Client: The target is a DUF4258 domain-containing protein from Alphaproteobacteria.

Target sequence: MKSNDPWLPNVATDKLRAIARDPKFTIAYKLHAKERLAERNLIASDVLYALKYGFVYEQAIPATRQGFFRYRVECKTPNSGSRAIGVVVIPNHVGCYMKIVTVMWIDEFERRDGSIIGE

Starting minibinder: SPEVRREADKIIDKGERYLAAGPISKRQRLSVIYDFYELIPDPNLDSSLFKYTDAMLYYPGKFEKYFNELKRKLLQ

Predicted structure:
């Protein structure tokens, strides 16, 4: 009924994978997202891999455009070694595309640096 | 860059409201952070915009510090 509600993480995992595997799928990269990949010695194929094989664990966050939502896909990829990357995306299910907002190392994202316990 | 300025003001207002309401949650921090990543680049903004945004992402205990530093940059 409410087709514009955000997906729960397990549903988002399946939906993003389905979009990424559709022959009509396209990706829109923000320029800075490409810089984030280069800084990490990652390439576009790592992003595609993460979208096809990765997982969403966290609740969606509304995007600035009403009716759209942000998801973070987490994955170890061919060039990431033992480190998982995070890819923040805004899917457009009807248009069969995704906008890549940013890319991160998951281990840097939730590092404890004195904010809760320890540093 | 009037459109970028208006969008930046909205993001700043949201972050200030969250900080004023009490301890900022992970979802509230991420909402502000991802809004800044989506901000359309302006010729008057420099690449350090994204470094401050990265800092807010990587150092959640220092979110307010880096949010205020980014706010000062955007007022230039």
């Amino acid at each position: 009924m409410k087709s514009n509600d955000p997906w729960l993480p397990n549903v988002a995992t399946d939906k993003l994978r389905a979009i990424a595997r559709d022959p009509k799928f396209t990706i829109a990269y923000k320029l800075h997202a490409k810089e984030r990949l280069a800084e990490r010695n990652l390439i576009a194929s790592d992003v595609l891999y993460a979208l096809k094989y990765g997982f969403v664990y966290e609740q969606a966050i509304p995007a600035t455009r009403q009716g759209f939502f942000r998801y973070r896909v987490e994955c170890k990829t061919p060039n990431s070694g033992s480190r998982a990357i995070g890819v923040v995306v805004i899917p457009n299910h009807v248009g069969c595309y995704m906008k890549i907002v940013t890319v991160m190392w998951i281990d840097e994202f939730e590092r404890r640096d004195g904010s809760i316990i320890g540093e | 860059s009037p459109e970028v300025r208006r969008e930046a003001d909205k993001i700043i207002d949201k972050g200030e409201r969250y900080l004023a309401a009490g301890p900022i949650s992970k979802r509230q921090r991420l909402s502000v952070i991802y809004d800044f990543y989506e901000l359309i680049p302006d010729p008057n903004l420099d690449s350090s915009l994204f470094k401050y945004t990265d800092a807010m992402l990587y150092y959640p205990g220092k979110f307010e510090k880096y949010f205020n530093e980014l706010k000062r940059k955007l007022l230039q």

Consultant: All structures and binding outcomes here are computed predictions, with no measurements behind them.

Client: What does L30M do? Leu30, on the binder's second helix, rests against target Ile61 and Phe109.

Consultant: Predicted affinity is about unchanged, so the starting design remains the reference, the best so far, on which each swap is made. Met30 keeps Phe109 but loses Ile61, suggesting some latitude in hydrophobic shape.

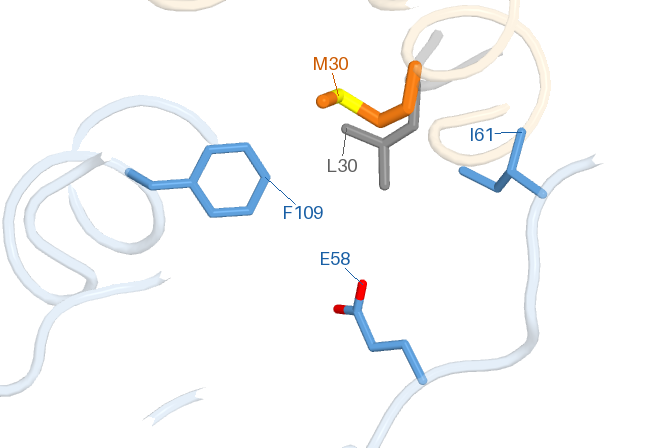
L30M near target Ile61 and Phe109, with the old side chain gray, the new one orange and target residues blue. Dashes in these pictures mark polar contacts in a single prediction; the text goes by what most predictions agree on, which may be fewer bonds.

Client: And Y58R+Y59N+K73E? Third-helix Tyr58 hydrogen-bonds to target Arg40 and touches Glu108, loop residue Tyr59 meets target Asp113, and fourth-helix Lys73 has no lasting contact.

Consultant: This design is expected to be a weaker binder. Arg58 sits near target Arg36, Arg40 and Arg112, Asn59 only grazes Arg112, and Glu73 stays unengaged. Charge repulsion or lost tyrosine contacts could be responsible.

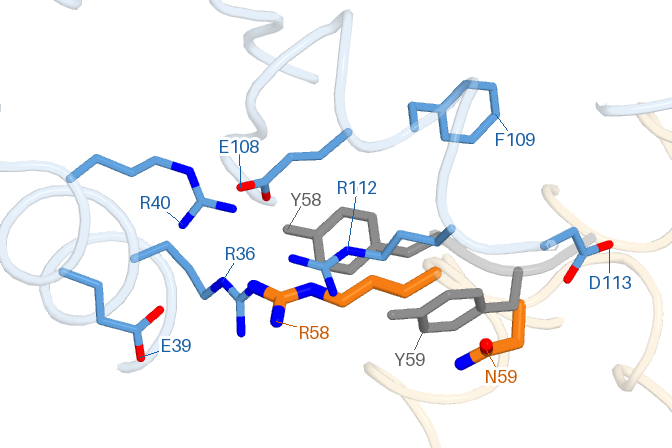
Y58R+Y59N among target Arg36, Arg40, Arg112 and Asp113.

Client: What about Y34F+D35G+F50Y? On the second helix, Tyr34 contacts target Ile61, Arg70 and Val88, while Asp35 touches target Thr64 and pairs with Arg70. Third-helix Phe50 meets target His32.

Consultant: A large predicted loss, with no reliable pose to inspect. Glycine removes a salt-bridging group and may loosen the helix, but no swap is isolated.

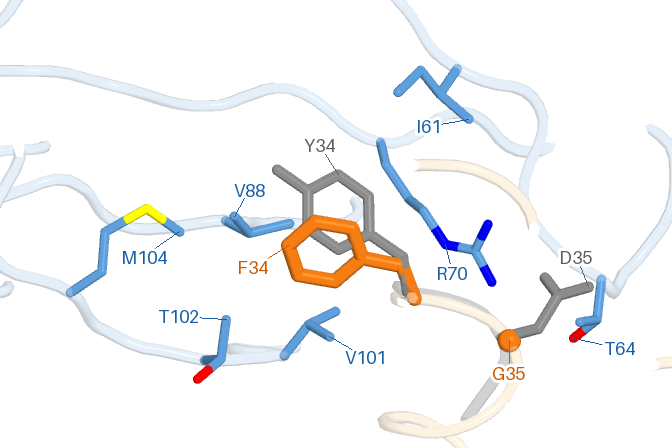
Y34F+D35G laid onto the earlier pose, beside target Ile61, Thr64 and Arg70.

Client: How does L57F+Y58F fare? Third-helix Leu57 lies against target Met104 and Phe109, and Tyr58 bonds to target Arg40.

Consultant: Predicted affinity decreases sharply, and the binder's placement becomes uncertain. Extra bulk at 57 or lost polarity at 58 might contribute.

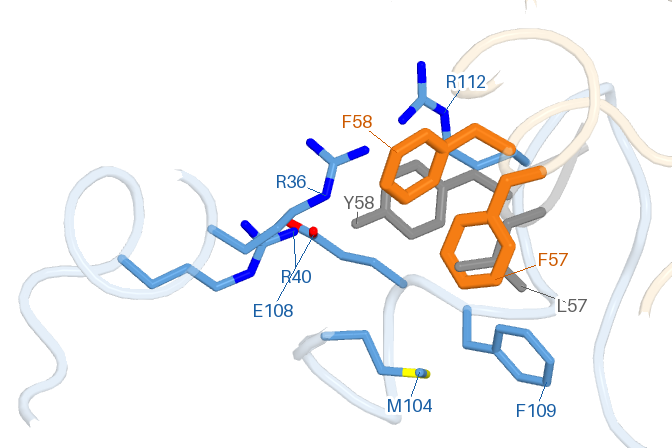
L57F+Y58F with target Arg40, Met104 and Phe109.

Client: Suppose Y34V alone replaces the ring touching target Ile61, Arg70 and Val88?

Consultant: It is predicted to bind more weakly. Val34 contacts target Arg70 and Val101 in a shifted pose, and binder Lys26 and Arg27 lose their hold on target Glu58 through Ala60. Valine is probably too short to stand in for the ring.

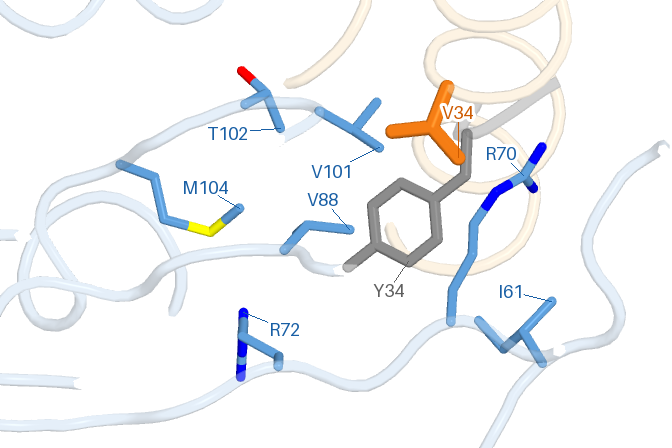
Y34V near target Ile61, Arg70, Val88 and Val101.

Client: What of Y37N+G61S? Second-helix Tyr37 leans on target His32 and Thr102, while the binder's loop residue Gly61 has no stable partner.

Consultant: This is expected to be a much weaker binder. No dependable pose emerges, so lost aromatic packing is only a guess, and the altered loop could also matter.

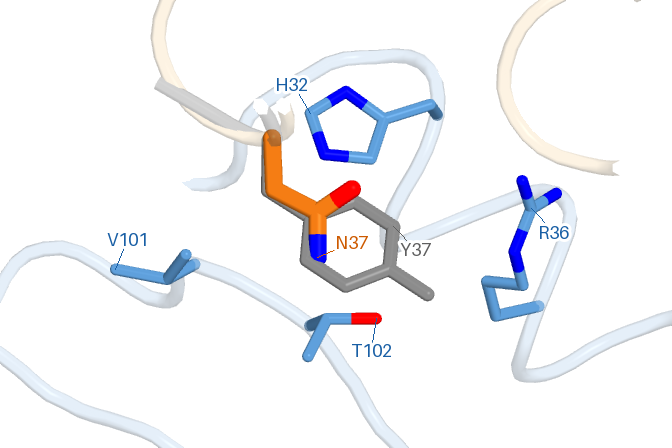
Y37N laid onto the earlier pose, beside target His32 and Thr102.

Client: Consider L30G+Y34I. Both original residues touch target Ile61, with Leu30 also reaching target Phe109, and Tyr34 reaching Arg70 and Val88.

Consultant: The predicted loss is large, and the complex cannot be placed with confidence. Shrinking side chains one helical turn apart plausibly strips away their shared hydrophobic surface.

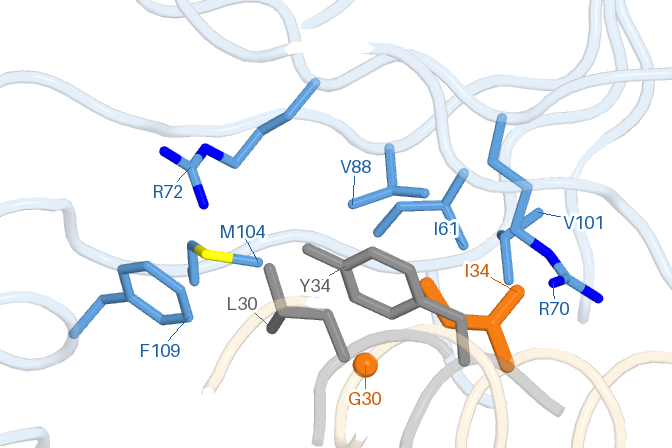
L30G+Y34I near target Ile61, Arg70, Val88 and Phe109.

Client: And L39E+F50Y+L57M? Second-helix Leu39 has no regular contact, Phe50 meets target His32, and Leu57 touches target Met104 and Phe109.

Consultant: Predicted affinity increases, making this the reference. Glu39 hydrogen-bonds to target Thr64, and binder Glu38 adds contacts with target Thr64 and Ile90. Tyr50 keeps His32, while Met57 keeps only Phe109. Better anchoring around Thr64 may help, though no single swap can be credited.

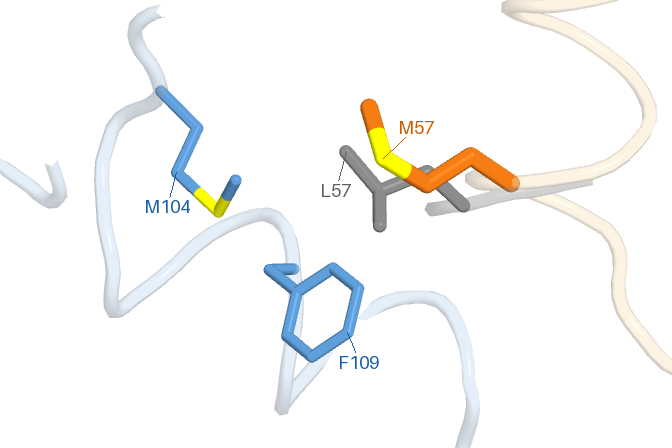
L57M beside target Met104 and Phe109.

Client: What happens with R29K+Y34F+Y37M? Second-helix Arg29 now pairs with target Asp113, Tyr34 meets target Ile61, Arg70 and Val88, and Tyr37 meets target His32 and Thr102.

Consultant: The design is predicted to bind more weakly. Phe34 and Met37 keep those partners, but Lys29 disengages, and binder Lys26 loses target Glu58 and Phe109. The missing salt bridges are a plausible cause.

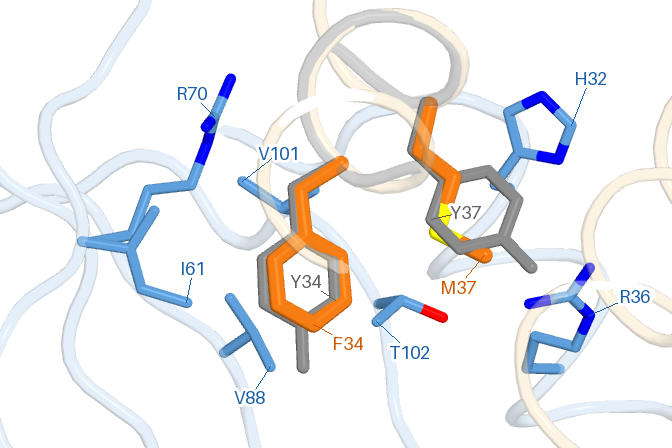
Y34F+Y37M with target His32, Ile61, Arg70, Val88 and Thr102.

Client: How about K26R+R27K+D35E? On the second helix, Lys26 pairs with target Glu58 and touches Phe109, Arg27 holds target Gln59 and the Ala60 backbone, and Asp35 engages target Thr64 and Arg70.

Consultant: Predicted affinity decreases steeply, although every charge is conserved. Arg26 keeps Glu58 but approaches positively charged target Arg72, Lys27 merely brushes Ala60, and Glu35 loses the Arg70 bridge. Length and shape apparently matter alongside charge.

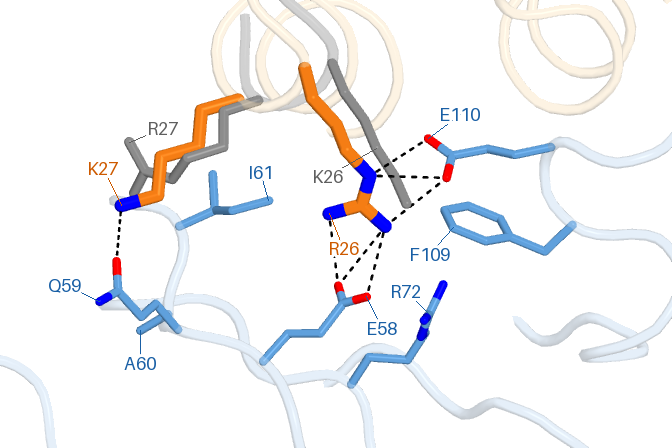
K26R+R27K near target Glu58, Gln59, Ala60 and Arg72.

Client: And P41D? Pro41, in the loop after the second helix, makes only glancing contact with target Lys30 and Leu31.

Consultant: It is predicted to bind more tightly and becomes the reference. Asp41 nestles against both, forming a salt bridge with Lys30 and a hydrogen bond to the Leu31 backbone. Proline's side chain can offer neither, which likely explains the gain.

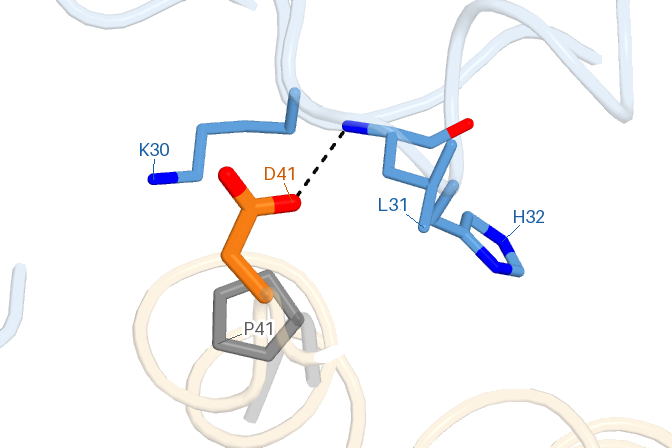
P41D beside target Lys30, Leu31 and His32.

Client: What does K26I+D35Q+Y58Q do? Lys26 now bridges to target Glu58 and Asp113, Asp35 bridges to target Arg70, and Tyr58 rests on target Phe109 and Arg112.

Consultant: It brings a large predicted loss. Ile26 touches target Glu110, Gln35 skims Thr64 and Arg70, and Gln58 meets target Glu108. Giving up both charges and their salt bridges is probably costly.

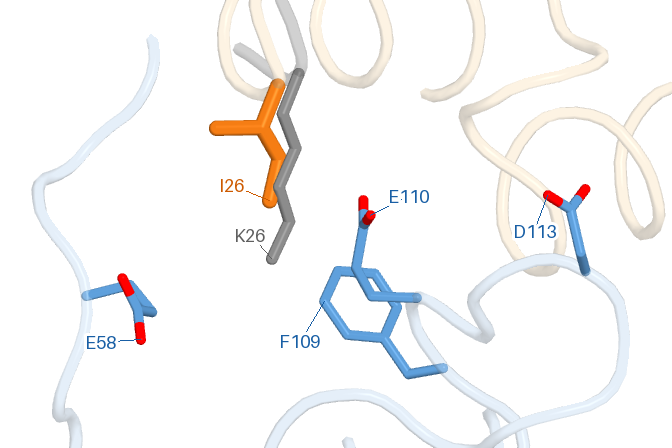
K26I among target Glu58, Phe109, Glu110 and Asp113.

Client: What about E38M+Y58S? Second-helix Glu38 pairs with target Arg70 and Lys99 and hydrogen-bonds to Thr64, while Tyr58 touches target Phe109 and Arg112.

Consultant: A far weaker binder is expected. In a shifted pose, Met38 lies against target Lys30, Ile90, Lys99 and Val101, and Ser58 bonds backbone to backbone with target Arg111. Methionine cannot replace the carboxylate's polar network, a likely cause, though serine may contribute.

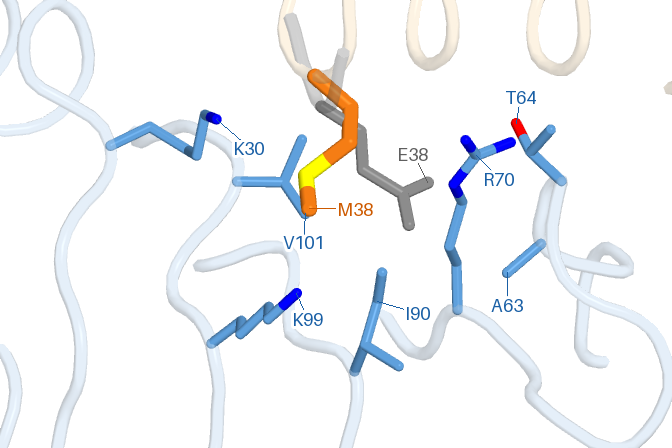
E38M near target Thr64, Arg70, Ile90 and Lys99.

Client: And Y50F+Y58K? Tyr50 sits against target His32, and Tyr58 against target Phe109 and Arg112.

Consultant: A predicted gain, so this becomes the reference. The pose shifts, the restored Phe50 keeps His32, and Lys58 forms a salt bridge with target Glu108 and a backbone hydrogen bond with Arg111. Lysine finds an acidic partner that the earlier Arg58 lacked, which may help, although the accompanying swaps differ.

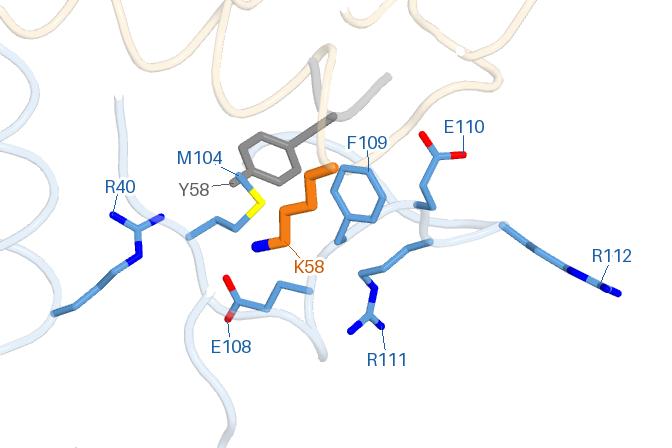
Y58K with target Glu108, Phe109, Arg111 and Arg112.

Client: How does D54Y+Y59T fare? Third-helix Asp54 pairs with target Arg36 but lies near acidic Glu39. Binder Tyr59 contacts target Arg111 and Asp113 through Ser115.

Consultant: Predicted affinity decreases. The binder shifts, and neither new residue keeps a partner. Losing the bridge and the loop packing seems to outweigh any relief from repulsion.

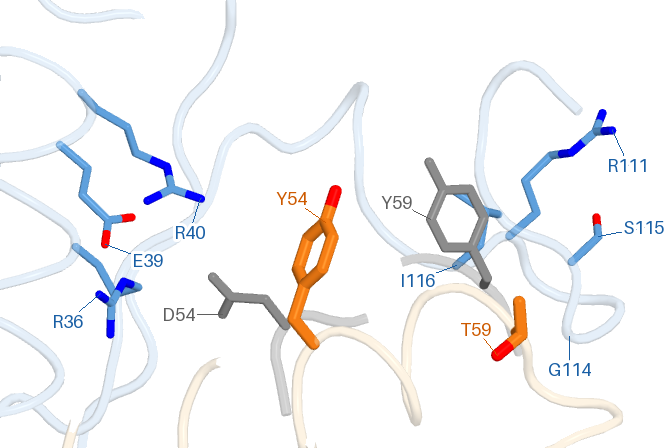
D54Y+Y59T near target Arg36, Glu39, Arg111 and Ser115.

Client: What of F50H, where phenylalanine rests on target His32?

Consultant: That design is predicted to bind more weakly. His50 still touches His32, so the contacts offer no clear explanation, though a smaller, more polar ring may pack less well.

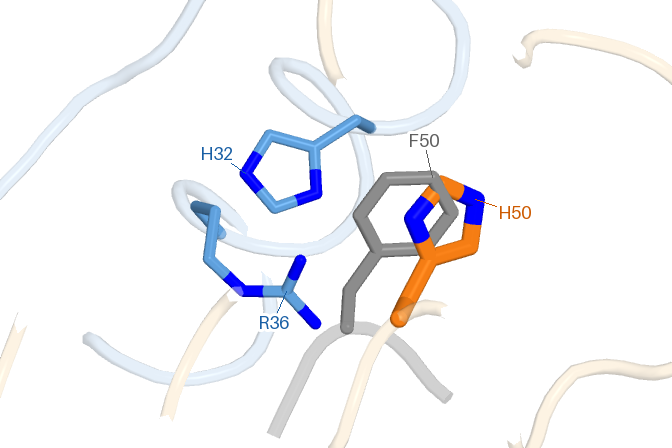
F50H beside target His32 and Arg36.

Client: Which design is best overall?

Consultant: The reference carrying L39E+P41D+L57M+Y58K, with position 50 back to phenylalanine. It is expected to be a much stronger binder than the start, and its interface is modelled with confidence.

Final sequence: SPEVRREADKIIDKGERYLAAGPISKRQRLSVIYDFYEEIDDPNLDSSLFKYTDAMMKYPGKFEKYFNELKRKLLQ

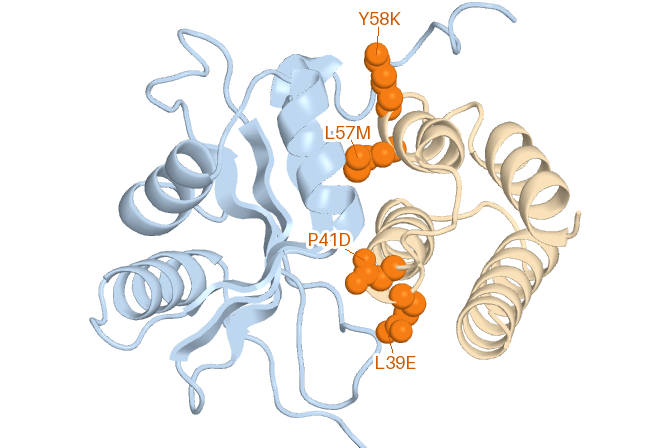
The final complex, with the target pale blue, the binder pale orange and the L39E+P41D+L57M+Y58K side chains as orange spheres.

Client: So what does this target want from a binder?

Consultant: The predictions favor a second helix with leucine or methionine at 30 and tyrosines at 34 and 37, covering the target surface around Ile61, Val88, Thr102 and Phe109. They favor acidic binder residues nearby: Asp35 and Glu38 for target Arg70, Glu39 for target Thr64, and Asp41, the only gain isolated to one swap, for target Lys30. Binder Lys26 and Arg27 suit target Glu58 through Ala60.

On the third helix and following loop, the favored set is Phe50 against target His32, Asp54 against Arg36, Met57 against Met104 and Phe109, Lys58 against Glu108, and Tyr59 along the target loop from Arg111.

The predictions argue against shrinking the aromatic residues, removing paired charges, placing arginine among the target's arginines, or treating like-charged residues as interchangeable. Many of these lessons come from combined swaps, so the role of each position remains an inference.